The target is a DUF1922 domain-containing protein from Archaea.

Target sequence: MTEKERFWIIKCPRCHTHQIADSRNKSKTCSQCSRRFEILDLPILASAKDAREARAIVAELKMPRTTLSEPKVI

Starting antibody Fv, numbered sequentially along each chain: VH: QVQLVQSGAEVRKPGASTKVSCKASGYTFTDFLMHWVRQAPGQGLEWMGIIFPEDGDTTYAQKLQGRVTMTRDTSTSTVYMELSSLRSEDTAVYYCARPYGGDGGGGFTFGYWGQGTLVTVSS VL: QSVLTQPSSVSGTPGQRVTISCSGSSSNIDLNNVNWYQQLPGTAPKLLIYGDGKRPSGVPDRFSGSKSGTSASLAISGLQSEDEADYYCAALDDSLDAQVFGGGTKLTVL

Co-folded model of the target and the binder:
């Protein structure tokens, strides 16, 4: 089943910041760099049915990816 | 210290144009975008648009599209807002504003404001 | 008629805690950061709260902001006479593709 969810997680094509777009809109102003861009044809990285879920997804994507440091081999 | 110093008050007749300047100092001019916001007497704030001094790109509020033009001069660190075909409802104080630049704020945190320029449109 | 709804006025006495509400929608407050501005009579607005609840340098911690769903709130504790001003909430609106402001709230300190 491929029902369209209302909120899409995308990247700004200019500054690459993850953000939430409303799938009903044609354009968005980037929350980071303030450039306006068209949503059409952008990769949809994830989707959510409500804004709370969408914010949680974006927060996880923005977290630094950290692996535990391995001990140095002497 | 960030400063935004605007040009002086103007009186215009309906149908004329006005051009307000905003001279920036205390930071690297091309590193930050500039907003314009206006406030009619006794009323609230209305966003007009953005200019990006680095490349001159602009975005205008839909209501003002076709009447507003924003430009910049990087050699003088100055932005300009020109509003044409003036009407009495364009009477307002016009402000330039720059983003705060704090962590997590983005470009729509109006952290620094010019002193304002009163434009009066009357016959 | 503003996109974001604020009470037209609130009042309090020195030392009290007051709150100013800001009601929006899924097109603005729900998705985007809420900022608050203070405007003293005859002056330019001043950034008071950004990023839903962060304070810029120089803003006392008795000012705080919060957000839940489509609503935001500015709280002022330890109210002082110099807090008498107009207060505006603001957010990007994704439908209008524009910054929107509340209509403003006049705070009177009695």
């Amino acid at each position: 089943m491929t029902e369209k969810e209302r909120f899409w997680i995308i990247k700004c094509p200019r500054c690459h910041t993850h953000q939430i777009a409303d799938s009903r809109n044609k354009s968005k102003t980037c929350s980071q760099c303030s450039r306006r861009f068209e949503i059409l044809d952008l990769p949809i990285l994830a989707s959510a049915k409500d804004a709370r879920e969408a914010r949680a997804i974006v927060a996880e994507l923005k977290m630094p990816r950290t692996t535990l440091s391995e001990p140095k081999v002497i | 210290q960030v400063q935004l110093v605007q040009s002086g008050a103007e009186v215009r007749k309906p149908g004329a144009s006005t051009k307000v300047s905003c001279k920036a100092s205390g930071y690297t001019f091309t590193d930050f975008l500039m907003h314009w916001v206006r406030q009619a007497p006794g009323q609230g704030l209305e966003w007009m648009g953005i200019i990006f001094p680095e490349d001159g790109d602009t975005t205008y509020a839909q209501k003002l599209q076709g009447r507003v033009t924003m430009t910049r001069d990087t050699s003088t660190s100055t932005v300009y807002m020109e509003l044409s075909s003036l009407r009495s409802e364009d009477t307002a104080v016009y402000y330039c504003a720059r983003p705060y630049g704090g962590d997590g704020g983005g470009g729509f945190t109006f952290g620094y404001w010019g002193q304002g320029t009163l434009v009066t449109v009357s016959s | 008629q503003s996109v974001l709804t604020q009470p037209s006025s609130v009042s309090g006495t020195p030392g009290q805690r007051v709150t100013i509400s800001c009601s929006g929608s899924s097109s603005n407050i729900d998705l985007n950061n809420v900022n608050w501005y203070q405007q003293l009579p005859g002056t330019a607005p001043k950034l008071l709260i950004y990023g839903d609840g962060k304070r810029p340098s120089g803003v006392p911690d008795r000012f705080s902001g919060s957000k839940s769903g489509t609503s935001a709130s500015l709280a002022i504790s330890g109210l002082q006479s110099e807090d008498e001003a107009d207060y505006y909430c603001a957010a990007l609106d994704d439908s209008l593709d524009a910054q929107v402001f509340g209509g403003g709230t006049k705070l009177t300190v009695l």

Every structure here, and every gain, loss or tie, is a computed estimate rather than a measurement.

## Round 1

VH Gly106 grazes target Ser31 and Gln32, and VL Asn32 grazes target Lys28. What happens when both grow, with VH G106W + VL N32M?

Prediction: The pair comes out far behind the starting design, which remains the template. VH Trp106 only brushes target Gln32, and VL Met32 only brushes target Lys28. The bulk adds little packing, and losing glycine may strain the loop, but neither replacement can be singled out.

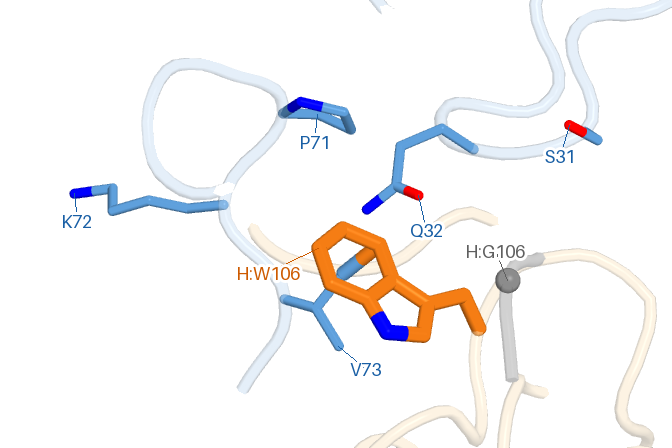
VH G106W near target Ser31 and Gln32, with the old side chain gray, the new one orange and target residues blue. Only one of the repeated predictions is pictured each time, with dashes for its possible hydrogen bonds; the discussion ignores those that don't recur across predictions.

## Round 2

VH Phe52, in CDR-H2, packs against target Ser34 and Arg35. What does the larger ring of VH F52W do?

Prediction: It comes out about level, and the template stays. Tryptophan covers the same two residues, suggesting that either aromatic face can lie along the arginine.

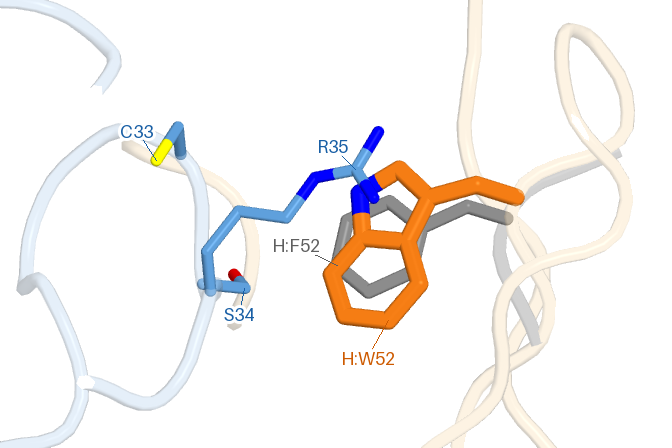
VH F52W beside target Cys33, Ser34 and Arg35.

## Round 3

VL Asp30 rests on target Ala51 and holds target Arg55 by a salt bridge and a backbone hydrogen bond. VL Asp94 pairs with target Lys28, while its backbone bonds to target Asn25. How does VL D30E + D94N fare?

Prediction: This variant comes out ahead and becomes the template. VL Asn94 gives up the salt bridge but keeps the bond to target Asn25 and adds one to the backbone of target Ile20. VL Glu30 touches only target Ala51 here, though later models restore its links to target Arg55. An amide can donate a hydrogen bond where a carboxylate cannot, which may help, but the credit belongs to the pair.

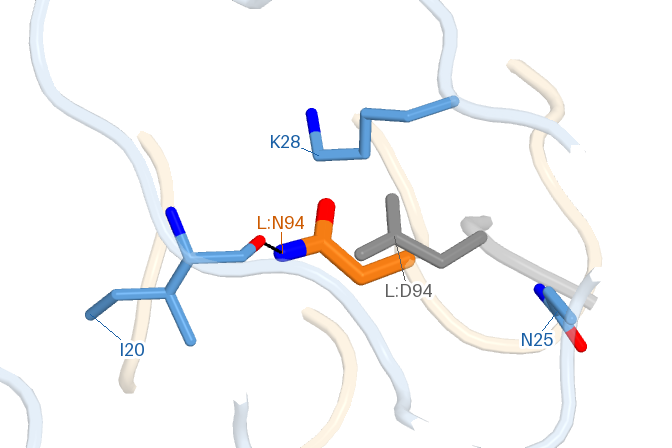
VL D94N among target Ile20, Asn25 and Lys28.

## Round 4

VL Ser27 hydrogen-bonds to target Arg6, and VL Leu92 leans on target Ser31. Where does VL S27K + L92F land?

Prediction: Roughly level with the template, which is kept. VL Lys27 puts a positive charge near target Arg6, while VL Phe92 packs on target Thr29. Repulsion and packing may cancel, or both may matter little.

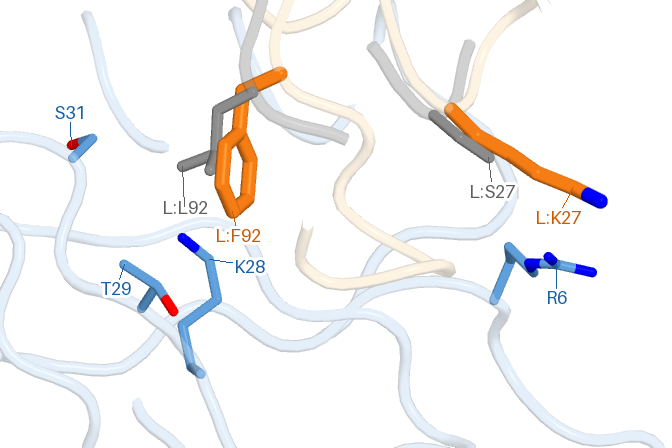
VL S27K + L92F with target Arg6, Lys28, Thr29 and Ser31.

## Round 5

VH Phe108, in CDR-H3, sits against target Thr29 and Ser34. VL Asp97 packs along target Lys28 and Thr29, hydrogen-bonds to the latter and forms a salt bridge with target Arg36. What follows from VH F108Y + VL D97E?

Prediction: Together they come out far behind, so both are dropped. Most contacts survive, although VL Glu97 misses target Arg36. This round alone cannot separate the longer acid from the added hydroxyl.

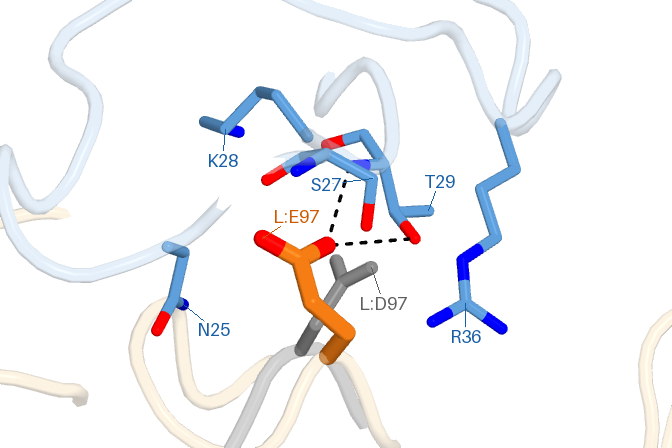
VL D97E near target Ser27, Lys28, Thr29 and Arg36.

## Round 6

VL Leu31 nestles among target Phe7, Ile20, Ala51 and Arg55. VL Ser95 hydrogen-bonds to target Arg6, Asp22 and, through its backbone, Asn25. What would you expect of VL L31W + S95D?

Prediction: The template holds, with this variant coming out far behind. No reliable pose emerges. Tryptophan could overfill the largely hydrophobic patch, or the new acid could repel target Asp22, but both are conjectures.

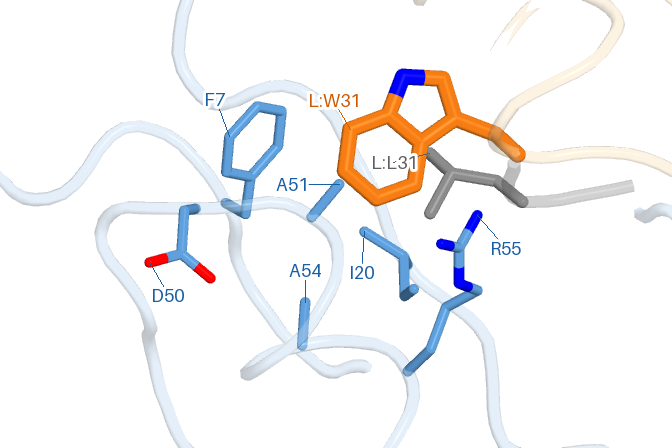
VL L31W with target Phe7, Ile20, Ala51 and Arg55.

## Round 7

Return to VH Phe108, lying on target Thr29 and Ser34. What does VH F108Y do alone?

Prediction: It comes out far behind and is discarded. The ring keeps both partners, and VL Asp97 loses its packing on target Thr29, which hardly explains so large a drop. Perhaps the hydroxyl lacks room or a bonding partner. This replacement could account for round 5, leaving the effect of VL D97E unknown.

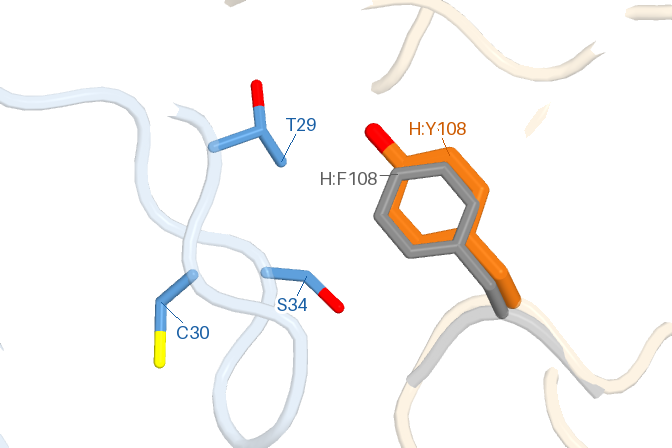
VH F108Y beside target Thr29, Cys30 and Ser34.

## Round 8

VH Phe52 lies against target Ser34 and the positively charged Arg35. How does an acid, VH F52E, compare?

Prediction: Glutamate comes out far behind, leaving the template unchanged. The complex cannot be modelled with confidence. Target Arg35 already has acidic partners in VH Glu54, Asp55 and Asp57, so another acid probably crowds like charges while sacrificing the ring's packing.

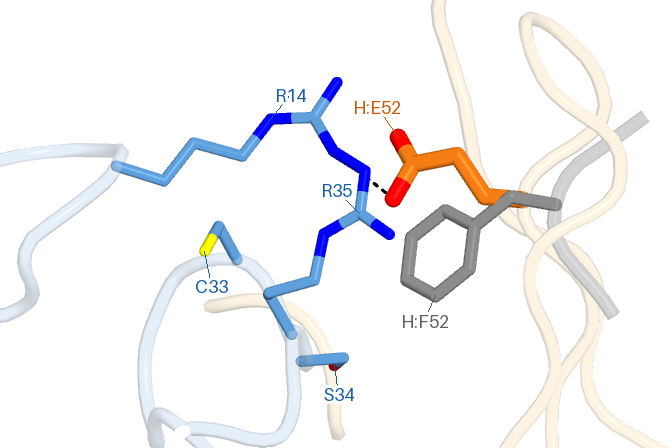
VH F52E with target Arg14, Ser34 and Arg35.

## Round 9

VL Asp97, in CDR-L3, contacts target Lys28 and Thr29 and pairs with target Arg36. What is the effect of removing its charge with VL D97N?

Prediction: Asparagine comes out ahead, giving a new template. It forgoes the salt bridge, hydrogen-bonds to the backbone of target Ser27 and Thr29, and still packs on target Lys28. An amide both donates and accepts hydrogen bonds, which likely suits this exposed strand backbone better than a charge does.

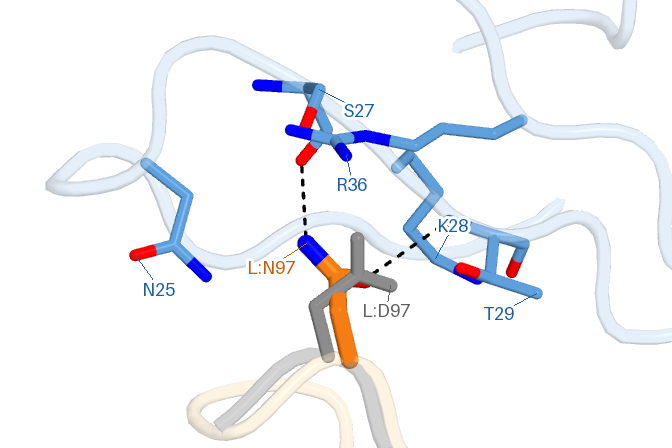
VL D97N alongside target Ser27, Lys28, Thr29 and Arg36.

## Round 10

VH Phe52 covers target Ser34 and Arg35, and VH Asp57 forms a salt bridge with that arginine. What comes of VH F52I + D57E?

Prediction: The result comes out far behind the template and is set aside. VH Glu57 keeps the bridge, but VH Ile52 packs only on target Arg35. A branched side chain may be a poor substitute for a flat ring, though the longer acid could also contribute.

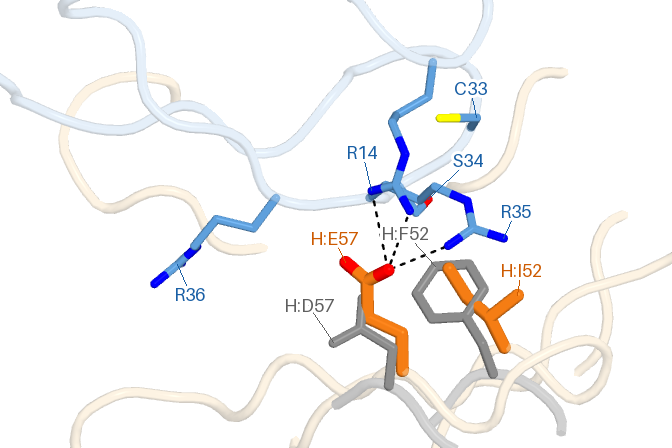
VH F52I + D57E near target Arg14, Ser34 and Arg35.

## Round 11

VH Tyr100 has no consistent target contact, and VL Ser26 just brushes target Phe7 and Ala51. How does VH Y100R + VL S26D turn out?

Prediction: Coming out ahead, it takes over as the template. VL Asp26 forms a salt bridge with target Arg6 and packs on target Phe7, while VH Arg100 makes no steady contact. The new charge pair is the likelier explanation, although an indirect effect of VH Arg100 cannot be excluded.

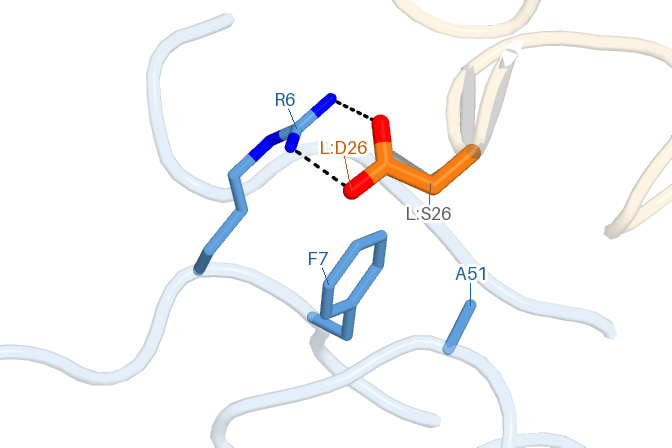
VL S26D beside target Arg6, Phe7 and Ala51.

## Round 12

VH Ile50 skims target Ser34, while VH Phe52 packs on target Ser34 and Arg35. What do two polar replacements, VH I50T + F52Q, bring?

Prediction: They come out behind, and neither is kept. The pose shifts, with VH Thr50 against target Ser34 and VH Gln52 against target Arg14. Despite new contacts nearby, VH Glu54 and Asp55 lose their bridges to target Arg35, hinting that the ring helps hold this arrangement together.

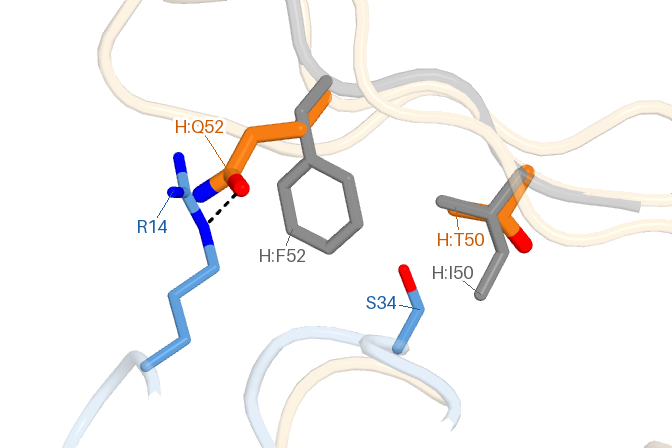
VH I50T + F52Q with target Arg14 and Ser34, the template laid onto the variant's pose.

## Round 13

VH Gly107 shares a backbone-to-backbone hydrogen bond with target Gln32. What if it gains a side chain, through VH G107K?

Prediction: Lysine comes out far behind, so glycine stays. The binder repositions, the backbone bond disappears and VH Lys107 lands on target Met63. The close approach to target Gln32 probably depends on glycine's small size or flexibility.

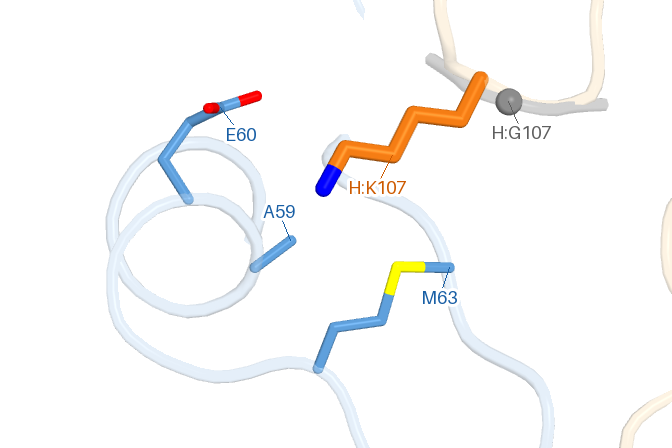
VH G107K with target Ala59, Glu60 and Met63, the template laid onto the variant's pose.

## Round 14

VH Gly106 lightly touches target Gln32, and VL Asp26 pairs with target Arg6 while packing on target Phe7. How does VH G106L + VL D26W compare?

Prediction: The template is retained, as this pair comes out far behind. VL Trp26 spreads over target Arg6, Phe7 and Asp22 but cannot form the salt bridge. VH Leu106 merely skims target Gln32, Cys33 and Ser34. The lost charge may matter, as may the lost glycine, which was also replaced in round 1.

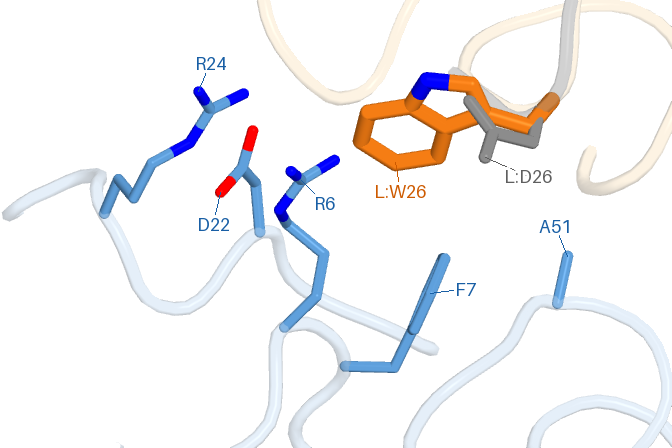
VL D26W near target Arg6, Phe7 and Asp22.

## Round 15

VH Phe52 rests on target Ser34 and Arg35, and VL Asp26 engages target Arg6 and Phe7. What about VH F52D + VL D26H?

Prediction: This combination comes out far behind and is not carried forward. Its pose is too uncertain to read. The result echoes the acid in round 8, but histidine may also weaken the pairing with target Arg6.

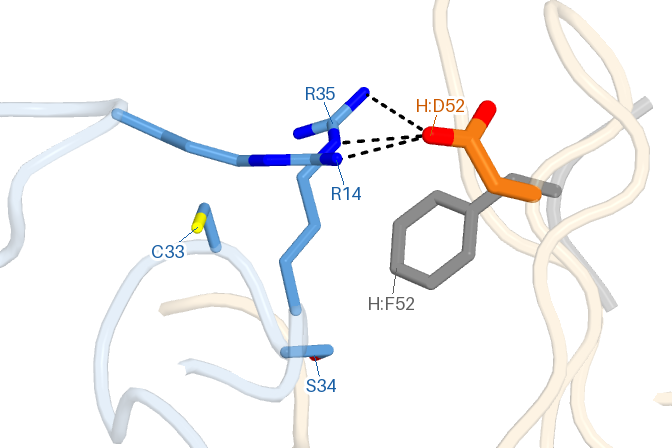
VH F52D with target Arg14, Ser34 and Arg35.

## Round 16

VH Thr58 grazes target Arg36. VL Glu30 packs on target Ala51 and holds target Arg55 by both charge and backbone. What is the outcome of VH T58Q + VL E30A?

Prediction: The variant comes out behind, and the template stands. VH Gln58 finds no steady partner, and VL Ala30 keeps only the backbone bond. VL Asp26 also loses target Arg6 and Phe7, while VL Lys67 sits near the like-charged target Arg55. Weaker charge pairing is a plausible cause, though neither replacement was tested alone.

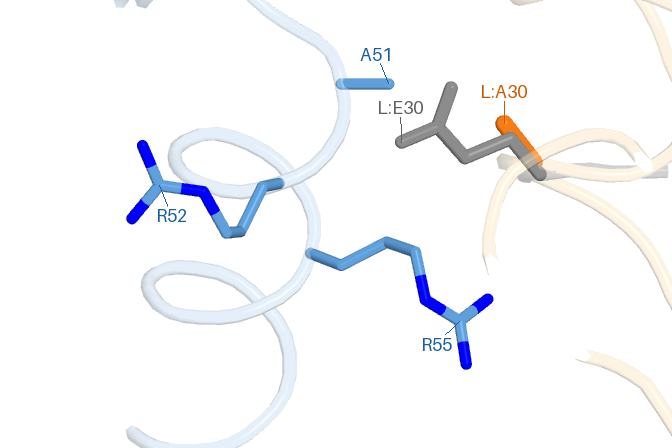
VL E30A beside target Ala51, Arg52 and Arg55.

## What the predictions favor

The best design is the round 11 template, carrying VH Y100R and VL S26D + D30E + D94N + D97N. It comes out far ahead of the start in the prediction, with a confidently modelled interface.

Final sequence: VH: QVQLVQSGAEVRKPGASTKVSCKASGYTFTDFLMHWVRQAPGQGLEWMGIIFPEDGDTTYAQKLQGRVTMTRDTSTSTVYMELSSLRSEDTAVYYCARPRGGDGGGGFTFGYWGQGTLVTVSS VL: QSVLTQPSSVSGTPGQRVTISCSGSDSNIELNNVNWYQQLPGTAPKLLIYGDGKRPSGVPDRFSGSKSGTSASLAISGLQSEDEADYYCAALDNSLNAQVFGGGTKLTVL

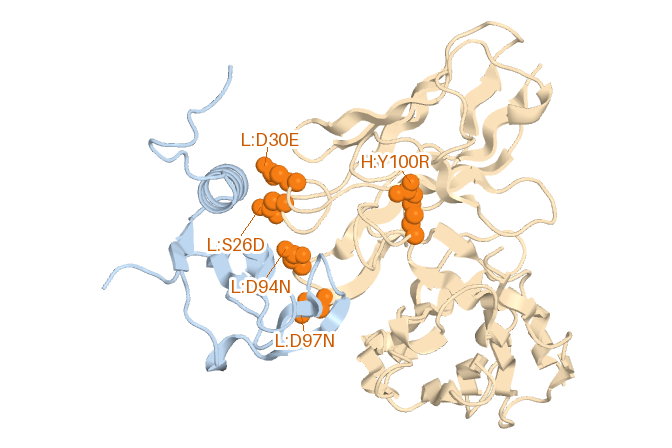
The whole final complex, with the target pale blue, the binder pale orange and side chains that differ from the start as orange spheres.

On VH, the predictions favor an aromatic ring at 52 against target Ser34 and Arg35, with acids at 54, 55 and 57 around that arginine. They favor phenylalanine at 108 against target Thr29 and Ser34, glycine at 107 beside target Gln32 and, less certainly, glycine at 106.

On VL, they favor acids at 26 and 30, facing target Arg6 and Arg55, and leucine at 31 on target Phe7, Ile20 and Ala51. Asparagine suits 97 and probably 94, where the partners are target backbone atoms. Of these VL preferences, only the one at 97 was tested in isolation.

The replacements to avoid are nonaromatic residues at VH 52, tyrosine at VH 108 and bulk in the CDR-H3 glycines. Although the target surface is rich in positive charge, the predictions reward acids only in particular places, preferring rings where it offers packing and amides where it exposes backbone.